Substitutions in a minibinder against endoribonuclease YbeY

The starting design was a 63-residue minibinder that sat against endoribonuclease YbeY from Betaproteobacteria, with a strand paired to a strand of the target and a helix lying across the adjoining surface.

Target sequence: MSSNSKLLIDIQTASPAIEAALKKIASSALIKKWIKAATPLSGLLTLRFVNSTEGKKLNAAFRKKHYATNVLTFPYEHSKSALSADIIFCLPVIRKEAKEQGKTVKAHLAHLIVHGCLHAQGFDHEHEKETKKMEKLEVALLKKLGFTDPYLTTQ

Starting design: LEENYTEEEFEIFKKFLKEKGIEPIVYDGEGKKIPLNEEQLRIMFQIVLLSLRKEEFEKFKNQ

The binder's Tyr27 and Gly29 made backbone hydrogen bonds with target Thr73 and Val71. From its second helix, Met44 and Ile47 covered a hydrophobic patch formed by target Phe74, Tyr76 and Ile88, while binder Leu36 and Gln40 rested against target Phe62. All structures and binding changes here were computed, not measured. Each trial was made on the parent, meaning the best design up to that point.

Trial 1. When glutamate 30 was changed to aspartate, predicted binding stayed flat. This binder loop residue formed a salt bridge with target Arg63 both before and after, so the shorter side chain apparently still brought its negative charge within reach. The substitution was not kept.

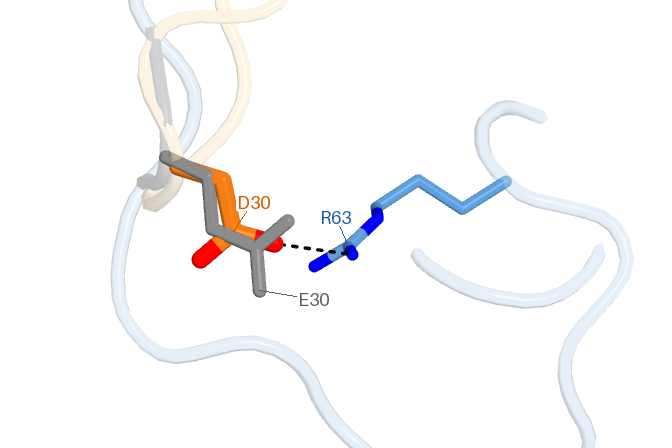
Glutamate 30 to aspartate beside target Arg63, with the old side chain in gray, the new one in orange and the target residue in blue. Here and below, any dashes link polar atoms that lie close in one sampled model; the text counts only contacts that most of the models share.

Trial 2. Modelled affinity after changing leucine 50 to lysine was essentially unchanged. Leu50, in the binder's second helix, lay against target Arg48 and hydrogen-bonded through its backbone to target Gln12. Lysine kept that bond but put a positive charge near the arginine. Its flexibility may have limited the repulsion. The parent stayed as it was.

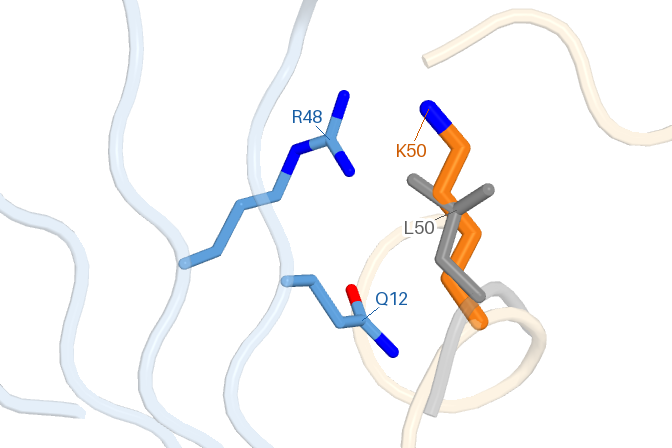
Leucine 50 to lysine, with target Gln12 and Arg48.

Trial 3. The variant combining valine 26 to alanine with leucine 52 to glutamine was predicted to bind more strongly. In the binder's first strand, Val26 had touched target Phe62, Leu72, Thr73 and Phe74, whereas alanine reached only Phe74. In the loop after the second helix, Gln52 kept leucine's contact with target Leu44 but not with Asp10. New backbone hydrogen bonds ran from binder Leu1 to target Lys57 and from binder Asp28 to target His115. A smaller residue at 26 may have let the strand settle better, although the effects of the substitutions could not be separated. This variant became the parent.

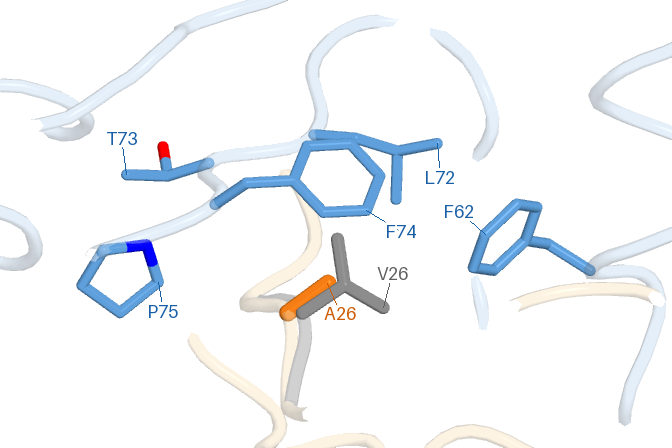
Valine 26 to alanine, with target Phe62, Leu72, Thr73, Phe74 and Pro75.

Trial 4. When leucine 36 to phenylalanine and glutamate 39 to valine were applied together, predicted binding fell sharply. Binder loop residue 36 still met target Phe62 and Phe74, and helix residue 39 still met target Ala61, so the contacts did not explain the loss. A rigid ring may have fitted poorly where leucine had been, or valine, which branches close to the backbone, may have suited the helix less well. Neither was kept.

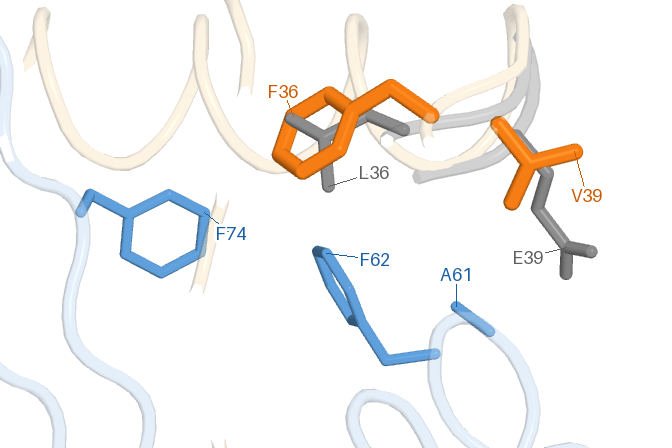
Leucine 36 to phenylalanine and glutamate 39 to valine, with target Ala61, Phe62 and Phe74.

Trial 5. Computed affinity after changing isoleucine 34 to arginine was reduced. Ile34, in the binder's second strand, had leaned on target Phe62, but arginine found no lasting partner. Hydrogen bonds appeared from the backbone of binder Lys33 to target Glu126 and from binder Gln52 to target Thr46, yet they apparently did not make up for the lost hydrophobic cover on the ring. The parent was retained.

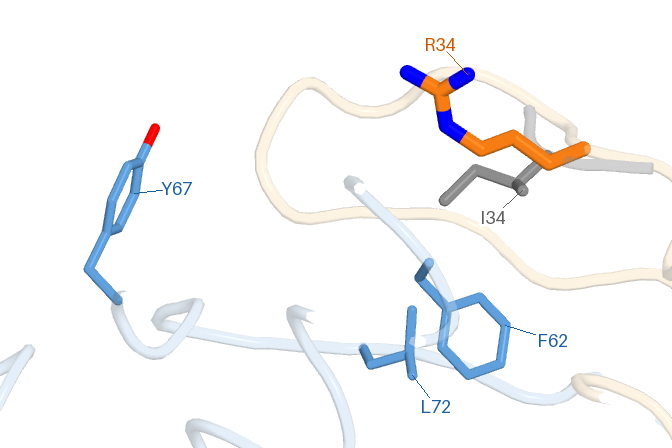
Isoleucine 34 to arginine, with target Phe62, Tyr67 and Leu72.

Trial 6. The glutamine 46 to phenylalanine variant was expected to bind much as the parent did. Gln46, in the binder's second helix, had only grazed target Lys57, and the new ring made no consistent contact. Binder Leu1 lost its contacts with target Lys57 and Leu58, and binder Ile47 lost touch with target Phe74, at no evident cost. Position 46 seemed too peripheral for an aromatic group to be useful, and the substitution was dropped.

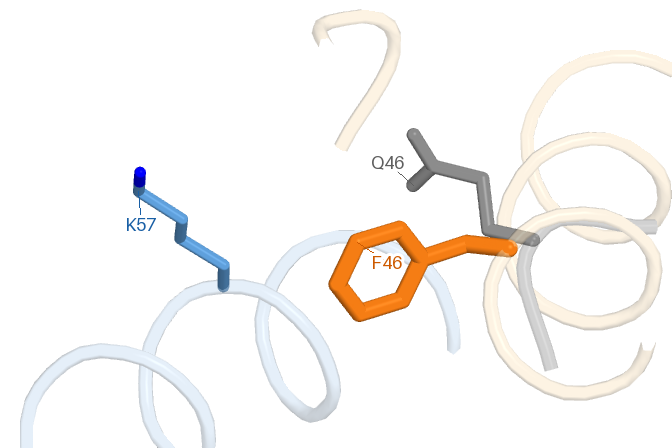
Glutamine 46 to phenylalanine, with target Lys57.

Trial 7. With isoleucine 34 changed to valine, predicted binding held level. Valine preserved the contact with target Phe62, and binder Ser51 came to rest against target Thr46. Set beside the arginine result, this suggested that position 34 needed a hydrophobic side chain on the ring but could spare a carbon. The parent kept its isoleucine.

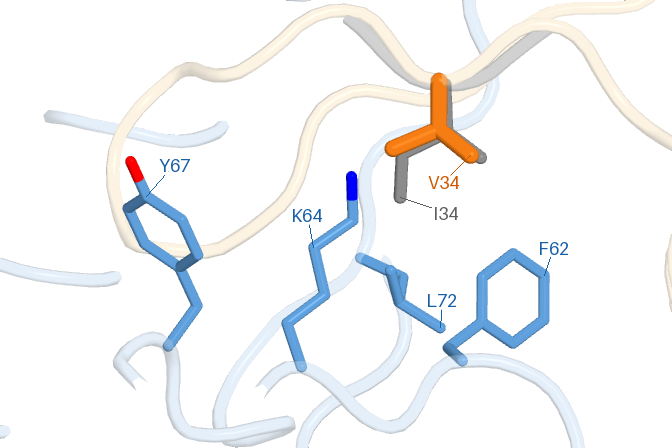
Isoleucine 34 to valine, with target Phe62, Lys64, Tyr67 and Leu72.

Trial 8. After glycine 29 to serine and glutamine 52 to proline, modelled affinity was about the same. Ser29 retained the binder loop's backbone hydrogen bonds with target Val71 and His115 and added a hydrogen bond to target Asn70. Pro52 touched target Asp10 as well as Leu44. Elsewhere, binder Ser51 met target Thr46, and binder Asp28 lost its bond to target His115. Gains and losses may have cancelled, and neither substitution was carried forward.

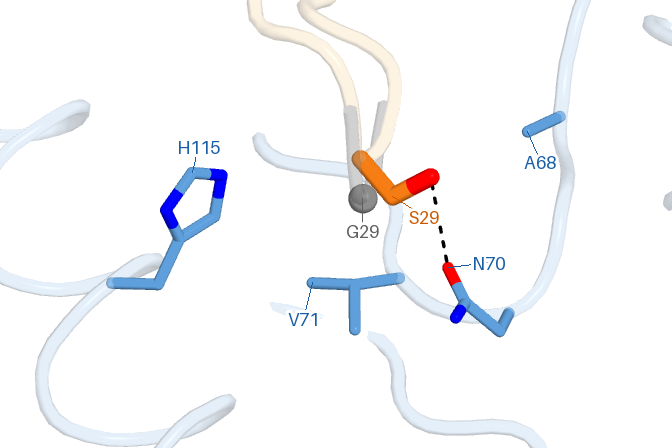
Glycine 29 to serine, with target Ala68, Asn70, Val71 and His115.

Trial 9. The variant with leucine 1 to isoleucine and aspartate 28 to asparagine was predicted to bind no differently. Ile1 reproduced leucine's contacts with target Glu54, Lys57 and Leu58, and Asn28 kept the backbone hydrogen bond to target His115, a bond that needs no side-chain charge. Binder Ser51 and Gln52 gained hydrogen bonds to target Asp86 and Thr46 respectively, while binder Leu36 and Ile43 slipped off target Phe74 and Leu58. Both replacements preserved size, which probably made them easy to accommodate. The parent did not change.

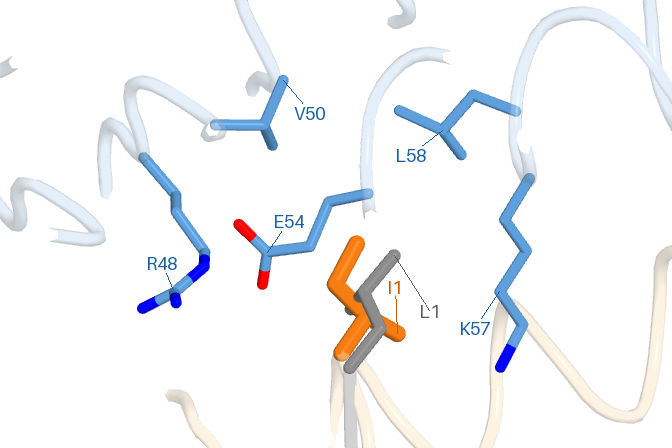
Leucine 1 to isoleucine, with target Arg48, Val50, Glu54, Lys57 and Leu58.

Trial 10. When phenylalanine 45 was changed to leucine, predicted binding went up. Neither side chain at this position in the binder's second helix held a contact with the target. Further along, binder Ser51 gained a contact with target Thr46 and a hydrogen bond to target Asp86, and the backbone of binder Gln52 bonded to target Thr46. Binder Arg53 gave up its links to target Ala85 and Asp86. The benefit was presumably indirect, perhaps through how the helix sat within the binder, since similar new contacts had brought no gain in trial 9. This variant became the parent.

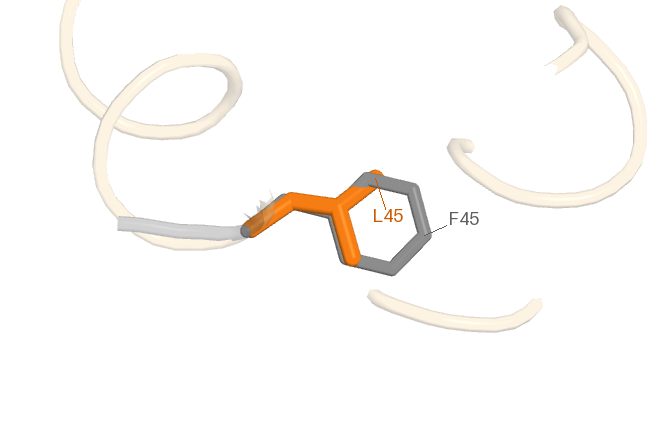
Phenylalanine 45 to leucine, with no target residue near enough to be drawn.

Trial 11. After aspartate 28 to glutamate and glutamine 52 to glycine, computed affinity was reduced. In this comparison the parent's Asp28 formed a salt bridge with target Arg63, whereas Glu28 lay against target Phe62 and Leu72, poor neighbours for a charge. Binder Gln52 had hydrogen-bonded to target Thr46 and the backbones of target Leu8 and Leu45, while glycine only brushed target Leu44 and Thr46. The salt bridge from binder Lys33 to target Glu126 also disappeared. Either substitution could have caused the decline, and both were discarded.

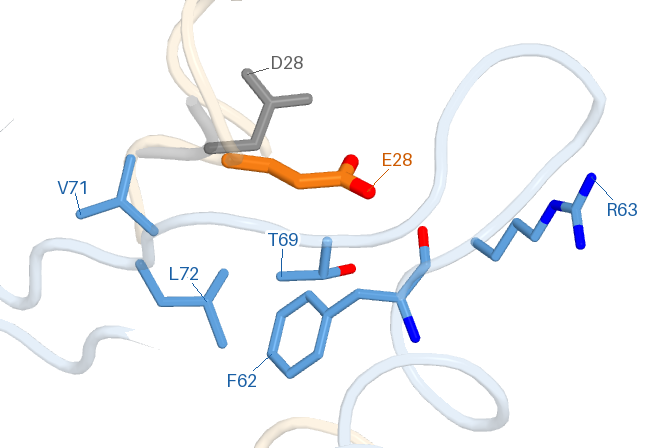
Aspartate 28 to glutamate, with target Phe62, Arg63, Thr69, Val71 and Leu72.

Trial 12. The alanine 26 to tryptophan variant was predicted to bind far more weakly. Tryptophan reached target Phe62 and Leu72 in addition to Phe74, but binder Ile34 lost target Phe62, binder Lys33 lost target Glu126, and binder Ser51 lost target Thr46. New contacts from binder Arg53 to target Leu44, Ala85 and Asp86 did not compensate. The bulky indole probably crowded the paired strands and displaced its neighbours, a reading consistent with trial 3. Alanine stayed.

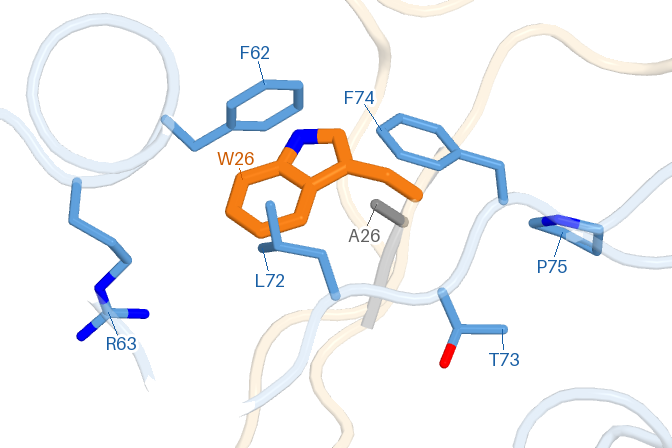
Alanine 26 to tryptophan, with target Phe62, Arg63, Leu72, Thr73, Phe74 and Pro75.

Trial 13. With arginine 53 changed to valine, predicted binding rose. Arg53, in the binder's third helix, had rested on target Tyr76 and hydrogen-bonded to target Ser84. Valine kept only the tyrosine contact, so the contacts alone did not account for the gain. A compact hydrophobic group may have served the ring without the cost of holding a long, charged side chain in place. This variant became the parent.

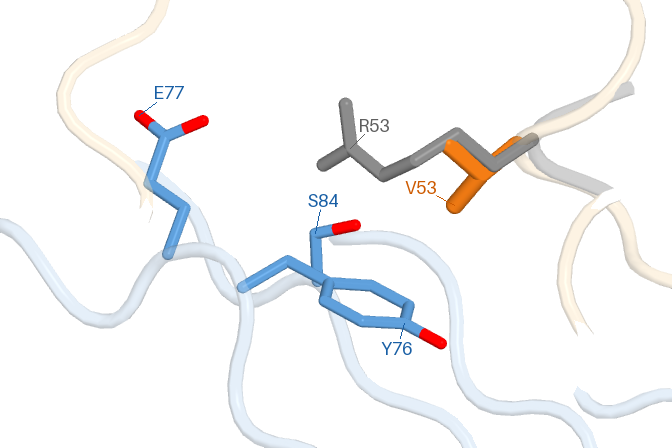
Arginine 53 to valine, with target Tyr76, Glu77 and Ser84.

Trial 14. Modelled affinity after leucine 50 to lysine, now made on the new parent, was essentially unchanged. As in trial 2, the backbone hydrogen bond to target Gln12 survived and the lysine sat near the like charge of target Arg48. The repeat suggested that the backbone mattered more here than the side chain. Leucine was retained.

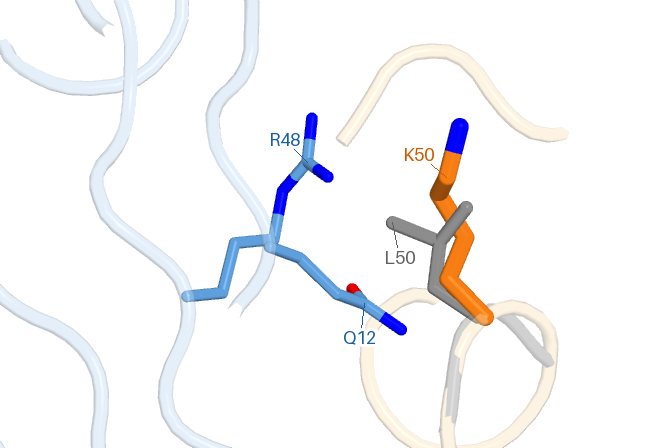
Leucine 50 to lysine, beside target Gln12 and Arg48.

Trial 15. The variant pairing leucine 1 to tyrosine with isoleucine 22 to valine was expected to bind much more weakly. Tyr1 still touched target Glu54 and Leu58, but a side-chain hydrogen bond to Glu54 replaced leucine's backbone bonds to target Glu54 and Lys57. Binder Glu39 lost target Ala61, and binder Ile43 and Gln46 lost target Lys57. Loop residue Val22 stayed on target Tyr76, joined by binder Lys20, which also formed a salt bridge with target Glu77. The larger terminal residue may have pushed the binder off the target helix, but a cost from the valine could not be excluded. Neither was kept.

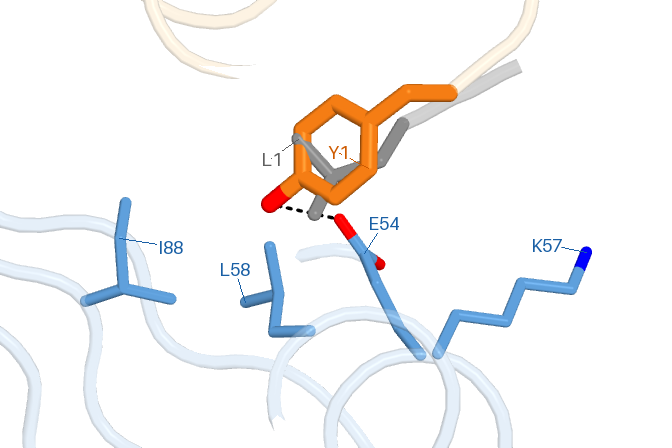
Leucine 1 to tyrosine, with target Glu54, Lys57, Leu58 and Ile88.

Trial 16. When glutamine 40 was changed to glutamate, predicted binding stayed flat. This residue of the binder's second helix remained against target Phe62. Lacking the amide's donor group, glutamate gave up the hydrogen bond to the backbone of target Ala61 and formed a salt bridge with target Lys65 instead, apparently an even trade. The parent stood.

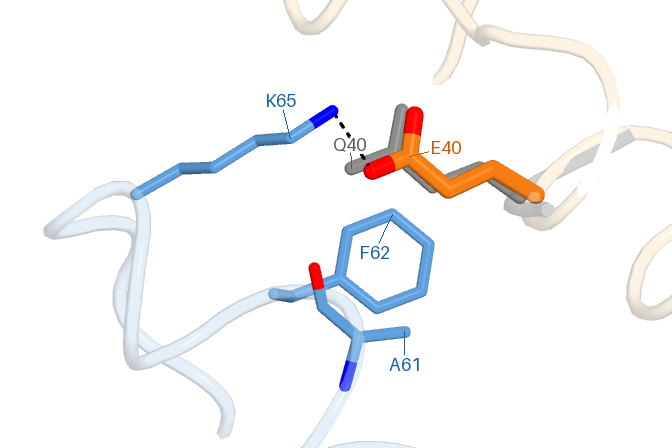
Glutamine 40 to glutamate, with target Ala61, Phe62 and Lys65.

Trial 17. Computed affinity after changing isoleucine 47 to glutamine was reduced. From the binder's second helix, glutamine still touched target Phe74, Asp86 and Ile88 and added a hydrogen bond to Asp86. Binder Leu1, however, lost its bonds to target Glu54 and Lys57 and its contact with target Leu58. Placing a polar amide on a largely hydrophobic patch probably cost more than the new bond returned. The substitution was not adopted.

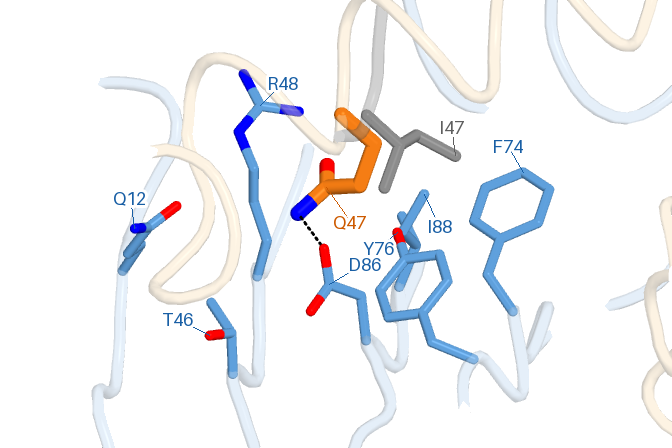
Isoleucine 47 to glutamine, with target residues including Phe74, Tyr76, Asp86 and Ile88.

The best design overall came from trial 13 and carried valine 26 to alanine, phenylalanine 45 to leucine, leucine 52 to glutamine and arginine 53 to valine. It was predicted to bind far better than the starting design, and its interface was modelled with confidence.

Final design: LEENYTEEEFEIFKKFLKEKGIEPIAYDGEGKKIPLNEEQLRIMLQIVLLSQVKEEFEKFKNQ

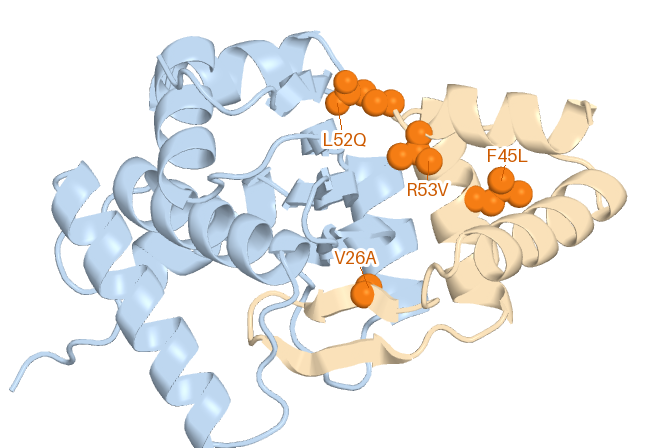
The whole final complex, with the target in pale blue, the binder in pale orange and the side chains that differ from the start as orange spheres.

The predictions favored a binder that paired its backbone at Tyr27 and Gly29 with target Thr73 and Val71, with a small side chain at position 26. Hydrophobic residues of moderate size covered the target's aromatic rings: binder Ile34 and Leu36 on Phe62, binder Met44 and Ile47 on Phe74, and binder Val53 on Tyr76. At the edge, binder Ser51 and Gln52 supplied hydrogen bonds around target Asp86 and Thr46, and away from the interface leucine was preferred to phenylalanine at binder position 45. Binder positions 30, 40, 46 and 50 tolerated the alternatives tried. The predictions argued against bulk at 26, arginine at 34 and a polar amide at 47. Less certainly, because each came with a second substitution, they also argued against aromatic residues at 1 and 36, valine at 22 and 39, glutamate at 28 and glycine at 52.